# Fitting a nanobody to a LytTR family regulator

A tryptophan on a β-strand is the landmark of this site on a LytTR family transcriptional regulator from *Emticicia*. The binder is a nanobody, and the target sequence may represent just one domain of the regulator.

Target: MKTIRISKKDISPQEILYLESQGNYTMVYLNGNRKTLSSRTLQIFEEKLKDYNFFRVNRSHIVNFAAIEWLSTSCKDMCILLKSAEQFSISRRRRKLLSNIKR

Starting nanobody: QVQLQESGGGLVQPGGSLRLSCAASGSISSDNPMGWYRQTPGNQRELVATIFSDGNTRYADSLKGRFTISRENAENTVYLQMNSLKPEDTAIYYCKYAADRNPYRFESYWGQGTQVTVSS

Structure prediction before any mutation:
């Protein structure tokens, strides 16, 4: 099982629900209501998670595809609902990338 | 700034029906989604249904068409019609309002919950 290092912890990508930018820091939200703060930017995580079904949905968020309950075009500019009930807007630039992903 | 009040829960026999109501007040927009979730002890809340501003709905796959979400014309009240109830539907049902306070993320507001118990 592959892991990535976040804040001195080895974390499996499958544990990650989504990531949220907090200035120059990134909050990594994990299953089981856990989270960890990283000093790395969201852009660095986008590259680190490039090969694991994660998608940058807007300027502030990267989402694990496996955590998505539903994608909707009924929201302004389209939105994502996670199984954990969080909702995020999808930026116009990101909509084309996500429409190429089945489902 | 948002208050949600659920009602309509109670005890019902298997195969029965219940209609839950959720009245929203405060800083409410009809453009924002509302939904129902449920929770059993020791488990995380799970989606039951969501209704969006254009009337589109989304249901958890496990419900198989037994539940229907709808919204009042004033768009401050949502309903959950639950038919063919089974013992495994026993849970606390929570209303949720999703506010777009941020261009990237919705903020979730939750009601206090209403108990549904399905038992003979």
């Amino acid at each position: 099982m592959k892991t990535i290092r976040i804040s001195k912890k080895d974390i499996s990508p499958q544990e990650i629900l989504y990531l949220e930018s907090q200035g120059n820091y990134t909050m990594v939200y994990l299953n089981g209501n856990r989270k960890t703060l990283s000093s790395r930017t969201l852009q660095i995580f986008e590259e680190k998670l490039k090969d694991y079904n994660f998608f940058r949905v807007n300027r502030s968020h990267i989402v694990n595809f496996a955590a998505i309950e539903w994608l909707s075009t009924s929201c302004k500019d389209m939105c994502i609902l996670l199984k954990s009930a969080e909702q995020f807007s999808i930026s116009r630039r990101r909509r084309k990338l996500l429409s190429n992903i089945k489902r | 700034q948002v208050q949600l009040q659920e009602s309509g829960g109670g005890l019902v026999q298997p195969g029965g029906s219940l209609r839950l109501s959720c009245a929203a007040s405060g800083s409410i927009s009809s453009d924002n989604p509302m939904g129902w979730y449920r929770q059993t002890p020791g488990n995380q809340r799970e989606l039951v249904a969501t209704i969006f501003s254009d009337g589109n709905t989304r249901y958890a796959d496990s419900l198989k068409g037994r539940f229907t979400i709808s919204r009042e014309n004033a768009e401050n009240t949502v309903y959950l019609q639950m038919n063919s109830l089974k013992p495994e539907d026993t849970a606390i049902y929570y209303c949720k309002y999703a506010a777009d306070r941020n261009p990237y993320r919705f903020e979730s507001y939750w009601g206090q919950g209403t108990q549904v118990t399905v038992s003979s």

Every structure and change in binding described here is computed by a model that rates predicted interfaces, and none is measured. Each mutant is made from and compared with the incumbent, the best design so far. Numbering runs sequentially along each chain, without an antibody scheme. Edited residues always belong to the binder.

## 1. F52R and K96Y

F52 in CDR2 lies against target W70, S72, S74 and C75, while K96 in CDR3 hydrogen-bonds to target Q87 and the A85 backbone. The modelled interface deteriorates sharply, and the starting design stays. No reliable binding arrangement emerges. Losing either the aromatic packing or the lysine's hydrogen bonds could be responsible.

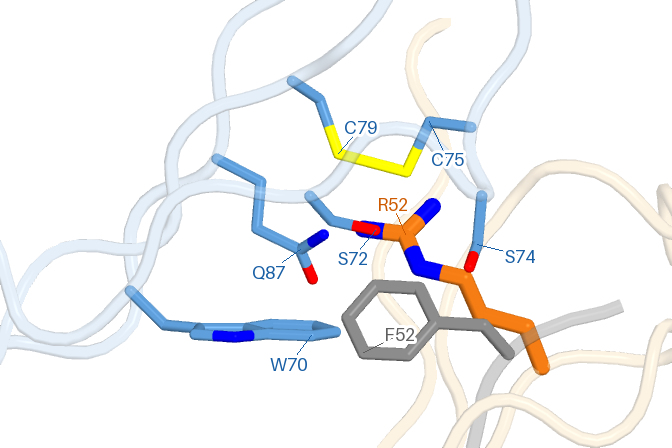
F52R is overlaid on the earlier pose near target W70, S72, S74 and C75, with the old side chain gray, the new one orange and target residues blue. The close-ups each come from a single predicted structure, whose polar contacts are dashed; the text goes by what most predictions agree on, which may be fewer bonds.

## 2. R58L and S108F

R58 in CDR2 rests on target W70, and S108 in CDR3 grazes target A85. This mutant scores far below the incumbent and is dropped. The model cannot place it with confidence. Leucine may be a poor substitute for a long cation beside the tryptophan ring, or phenylalanine may crowd CDR3.

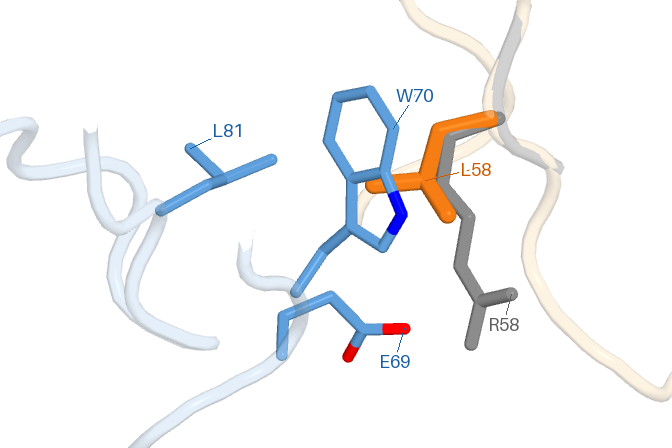
R58L is overlaid on the earlier pose beside target E69, W70 and L81.

## 3. R58K and P103R

R58 again starts against target W70, while P103 in CDR3 brushes target S89. The modelled interface improves, and both edits enter the incumbent.

K58 keeps the W70 packing and hydrogen-bonds to the backbones of target L71 and the target's own R103. Binder T50 also settles against W70. The binder's new R103 sits near target R59, a normally unfavorable pairing of like charges. The lysine therefore seems the likelier contributor, although the edits are not tested separately.

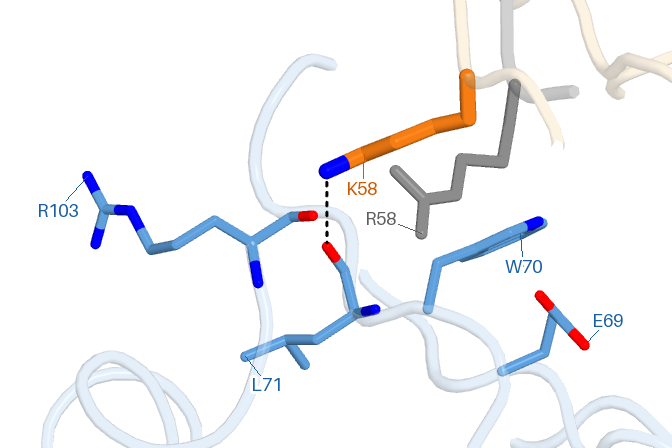
R58K is shown with target E69, W70, L71 and R103.

## 4. D31E and D54F

D31 in CDR1 contacts target K76, and D54 in CDR2 contacts S74 in the same target loop. By the score, the mutant is greatly inferior, and neither edit is kept. Its placement is uncertain. A phenyl ring may suit the small, polar serine poorly, though the longer acid at position 31 could also matter.

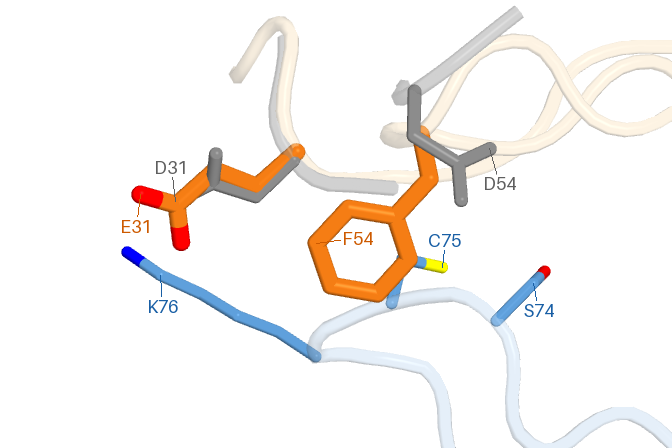
D54F and D31E are superimposed on the earlier pose near target S74, C75 and K76.

## 5. R105K and S108P

In CDR3, R105 forms a salt bridge with target E20, hydrogen-bonds to Y18 and lies against Y18, H61 and F88. S108 has only a glancing contact with target A85. The mutant scores above the incumbent and replaces it.

K105 preserves the salt bridge, the hydrogen bond and the packing with H61 and F88, while P108 makes no lasting target contact. These contacts do not explain the gain. Proline may help indirectly by stiffening the loop.

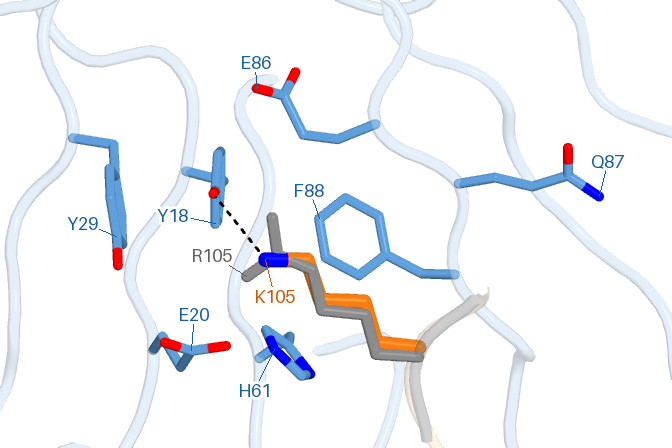
R105K appears among target Y18, E20, H61 and F88.

## 6. Y104D and F106Y

Y104 in CDR3 covers target N58, R59 and S60, and its backbone hydrogen-bonds to N58 and S89. F106 nestles against target C79, Q87 and F88, pairing backbones with Q87. The modelled interface deteriorates greatly, so the incumbent stands.

The backbone bonds of both residues survive, and D104 adds a hydrogen bond to S60. However, their packing against R59 and C79 disappears, as do the contacts from binder T50 to target W70 and binder K58 to target L71. The added polarity apparently cannot repay the lost fit.

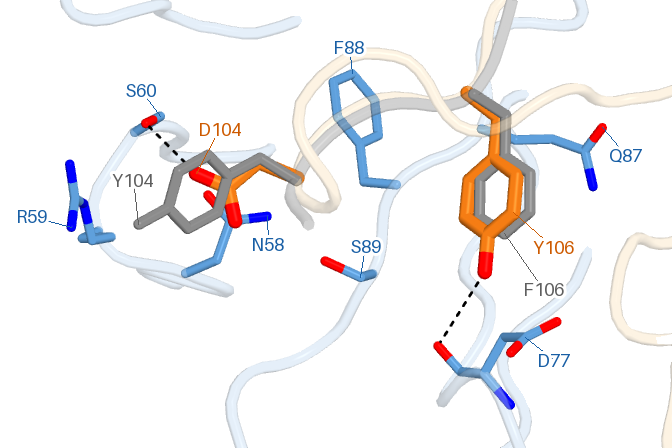
Y104D and F106Y are shown with target N58, R59, S60, Q87 and F88.

## 7. T50D and R103G

T50 in CDR2 touches target W70, and binder R103 lies near the like-charged target R59. This pair scores well below the incumbent and is discarded. No dependable complex is predicted. Any relief of repulsion may be outweighed by burying an acid beside tryptophan or by loosening CDR3 with glycine.

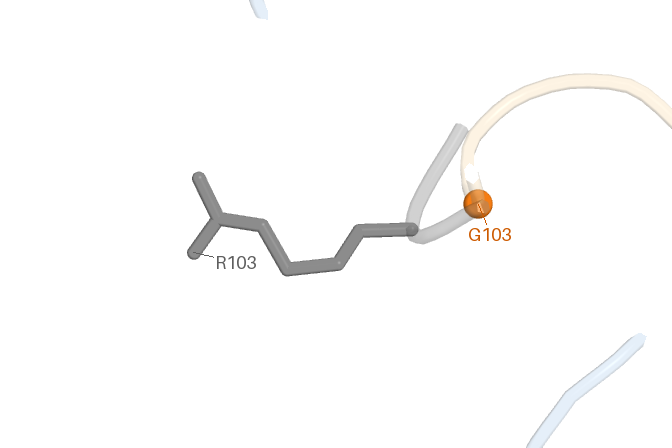
R103G is shown with no target residue close enough to draw.

## 8. P33R and K58I

P33 in CDR1 skims target Q87. K58 lies along target W70 and hydrogen-bonds to the L71 backbone. The mutant is far inferior by the score, leaving the incumbent in place. Its docking is unresolved. Isoleucine cannot supply the lysine's hydrogen bond, and arginine may be too large for position 33.

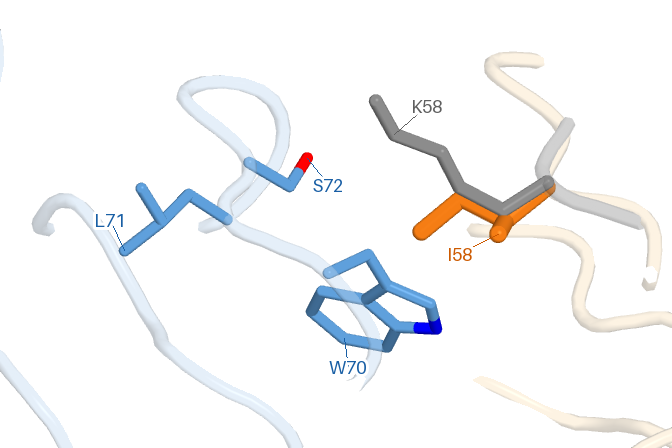
K58I is overlaid on the earlier pose beside target W70, L71 and S72.

## 9. P33F and K58D

The same positions change again, with P33 bordering target Q87 and K58 engaging target W70 and L71. The modelled interface deteriorates severely, and both edits are dropped. With no trustworthy placement, chemistry offers only suggestions: aspartate cannot donate a hydrogen bond to a backbone carbonyl, and phenylalanine may crowd CDR1.

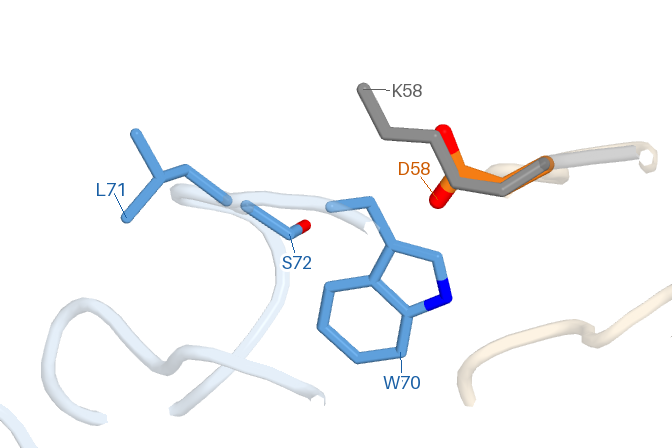
K58D is superimposed on the earlier pose with target W70, L71 and S72.

## 10. S53M and K105F

S53 in CDR2 scarcely reaches target S74. K105 pairs with target E20, hydrogen-bonds to Y18 and rests against H61 and F88. The mutant scores below the incumbent and is not kept.

F105 lies against target Y18, H61, E86 and F88 but makes neither polar bond. The nanobody shifts: its R101 takes over target E20, its T50 leaves target W70, and its F52 leaves target S72 and S74. A cation at position 105 probably helps hold the binder in register.

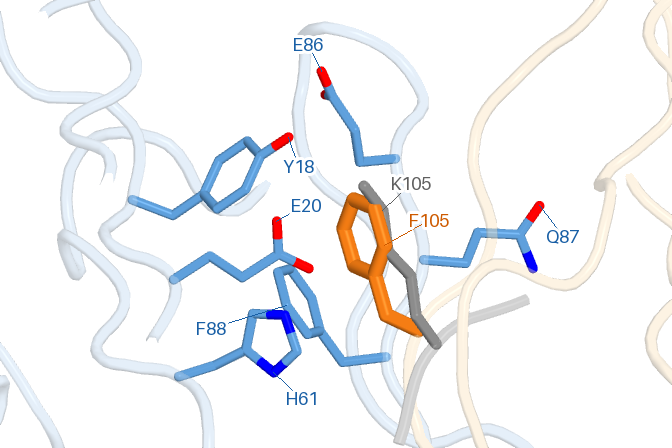
K105F appears among target Y18, E20, H61, E86 and F88.

## 11. A98Y and F106T

A98 in CDR3 lightly touches target Q87, while F106 fits against target C79, Q87 and F88 and bonds to the Q87 backbone. By the score this mutant is much inferior, and the incumbent remains. The model finds no convincing orientation. Threonine may leave the ring's space unfilled, or tyrosine may overfill the alanine's.

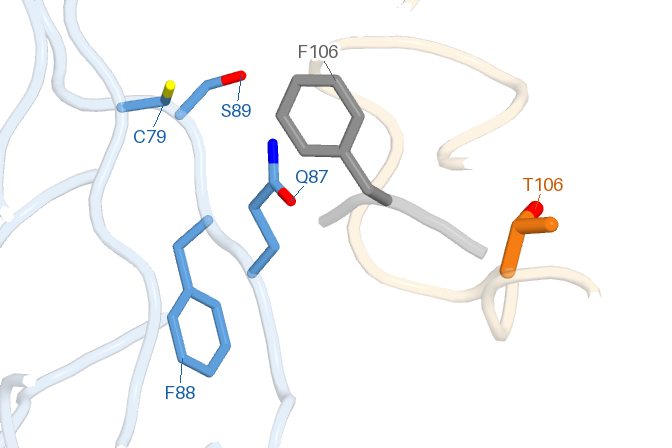
F106T is overlaid on the earlier pose near target C79, Q87, F88 and S89.

## 12. F52Y and Y104G

F52 contacts target W70, S72, S74 and C75. Y104 spans target N58, R59 and S60, with backbone bonds to N58 and S89. The modelled interface deteriorates, and neither edit carries forward.

Y52 trades S74 for target C79. G104 keeps the backbone bonds but loses the ring's packing, and hydrogen bonds to target L71 and Y18 vanish elsewhere. The missing ring is a plausible cost, although Y52 may share the blame.

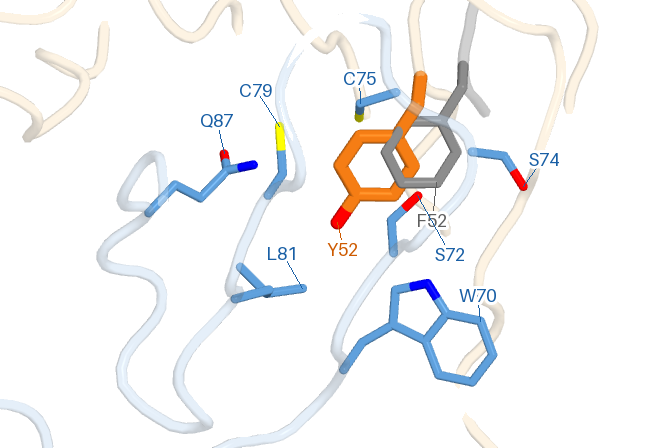
F52Y is shown with target W70, S72, S74, C75 and C79.

## 13. T50I and N56Y

Within CDR2, T50 leans on target W70 and N56 hydrogen-bonds to target S74. The mutant scores far below the incumbent and is set aside. Its contacts cannot be assigned reliably. Both replacements are larger and more hydrophobic, which suggests that this surface prefers compact, polar partners.

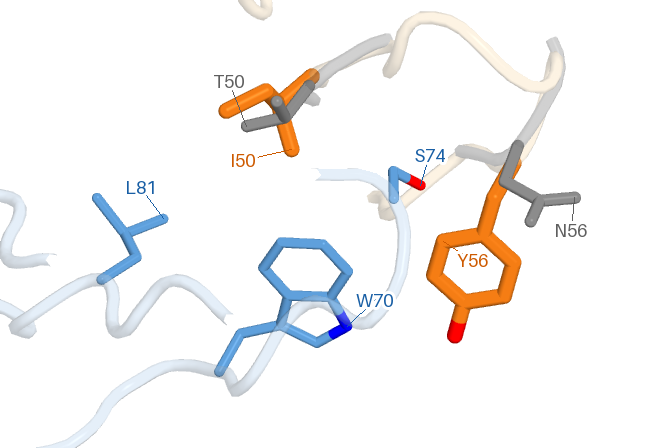
N56Y and T50I are laid onto the earlier pose near target W70, S74 and L81.

## 14. F52Y and K58Y

Both old residues touch target W70. F52 also meets target S72, S74 and C75, while K58 bonds to the target's L71 backbone. The result is markedly inferior by the score, and the incumbent holds.

Y52 keeps the phenylalanine's partners. Y58 stays on W70 but hydrogen-bonds to target E69 instead of L71, and binder T50 loses W70. Removing a positive charge near the acidic E69, along with the backbone bond, may be the main cost.

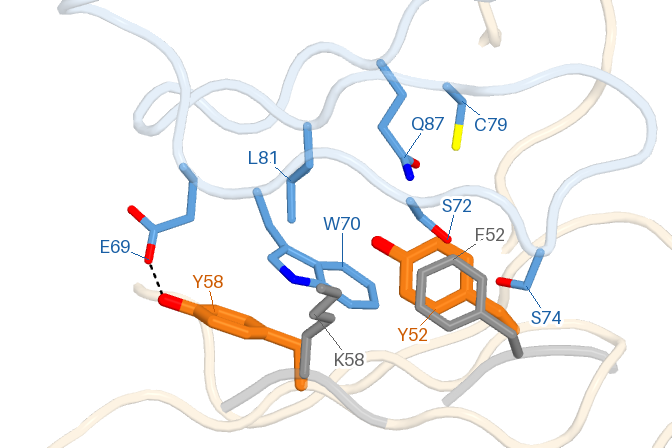
F52Y and K58Y appear beside target E69, W70, S72 and S74.

## 15. K105F and F106H

K105 engages target E20, Y18, H61 and F88, and its neighbor F106 contacts target C79, Q87 and F88. The modelled interface deteriorates steeply, so both edits are discarded.

F105 lacks the salt bridge, and H106 keeps the Q87 backbone bond but moves its packing to target M78. As in mutant 10, the nanobody shifts, its R101 takes up target E20 and CDR2 loses contacts. The recurrence implicates K105F in the shift, with the more polar histidine perhaps adding to the loss.

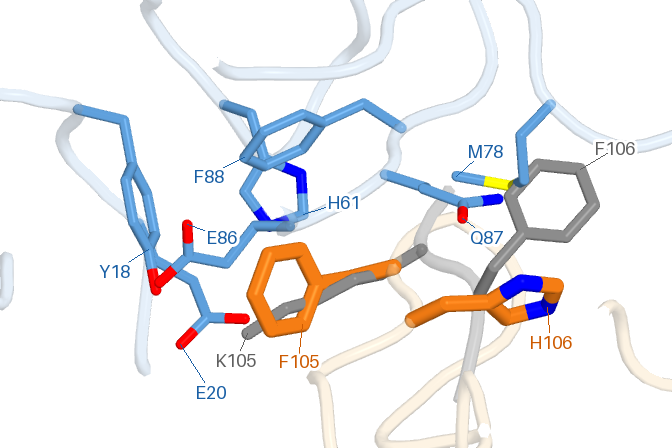
K105F and F106H are shown with target E20, H61, M78, Q87 and F88.

## 16. P33F and K105R

P33 just reaches target Q87, while K105 bridges to target E20 amid Y18, H61 and F88. This mutant scores far below the incumbent and goes no further. No secure binding geometry is predicted. Arginine fits position 105 in the starting design, so suspicion falls mainly on the bulky F33.

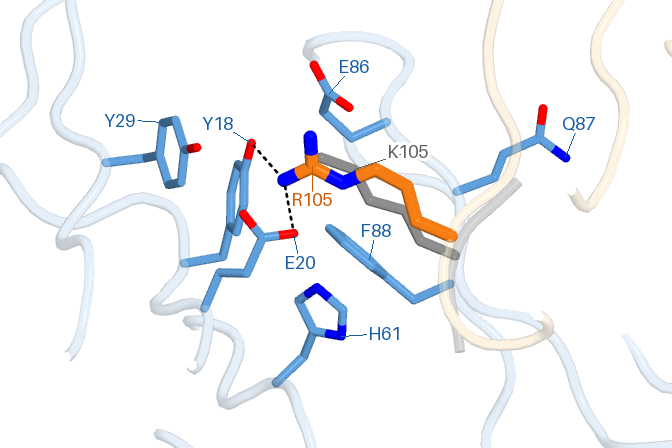
K105R appears with target Y18, E20, H61 and F88.

## 17. P33N and D100R

P33 makes marginal contact with target Q87, and D100 in CDR3 has no consistent target partner. The mutant is superior by the score and becomes the incumbent.

N33 hydrogen-bonds to Q87, while R100 forms a salt bridge with target D77 and a hydrogen bond with S89. Binder D31 and T50 gain hydrogen bonds to the target's K76 backbone and W70, respectively, although binder K105 loses its bond to target Y18. Both edits plausibly help: asparagine is small enough to fit, and arginine offers an acidic loop residue the opposite charge.

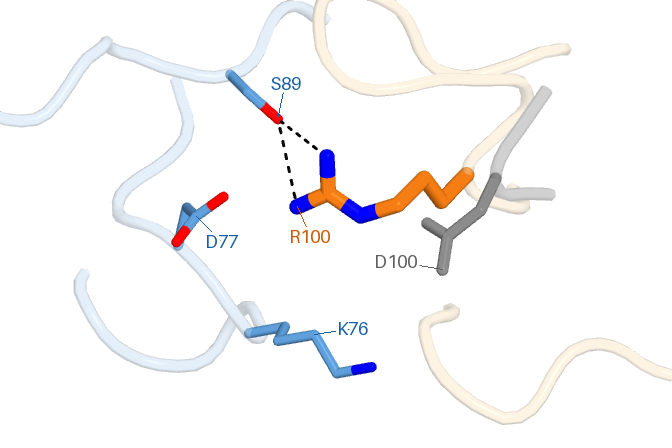
D100R is shown beside target K76, D77 and S89.

## What this target wants from a binder

The best design is mutant 17, which carries P33N, R58K, D100R, P103R, R105K and S108P. It scores far above the start, and its interface is predicted with confidence.

Final nanobody: QVQLQESGGGLVQPGGSLRLSCAASGSISSDNNMGWYRQTPGNQRELVATIFSDGNTKYADSLKGRFTISRENAENTVYLQMNSLKPEDTAIYYCKYAARRNRYKFEPYWGQGTQVTVSS

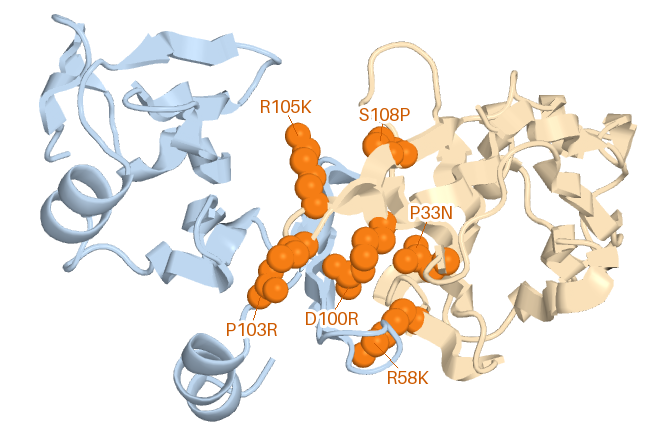
The final complex shows the target in pale blue, the binder in pale orange and side chains that differ from the start as orange spheres.

The predictions favor aromatic packing at three binder positions: F52 against target W70 and C75, Y104 across target N58 to S60, and F106 against target C79, Q87 and F88. Backbone bonds from CDR3 to target Q87 and S89 accompany this packing but do not appear sufficient alone.

Around these rings, the model favors well-placed cations, with K58 reaching past target W70 to the L71 backbone, R100 meeting target D77 and K105 meeting target E20. Compact polar residues complete the fit: N33 at target Q87, T50 at target W70, and D54 and N56 at target S74.

The predictions disfavor bulk at binder position 33, loss of positive charge at 58 or 105, large hydrophobic groups at 54 or 56, removal of the ring at 104, and more polar replacements for F106. Because every mutant pairs two edits, each of these single-position preferences remains an inference.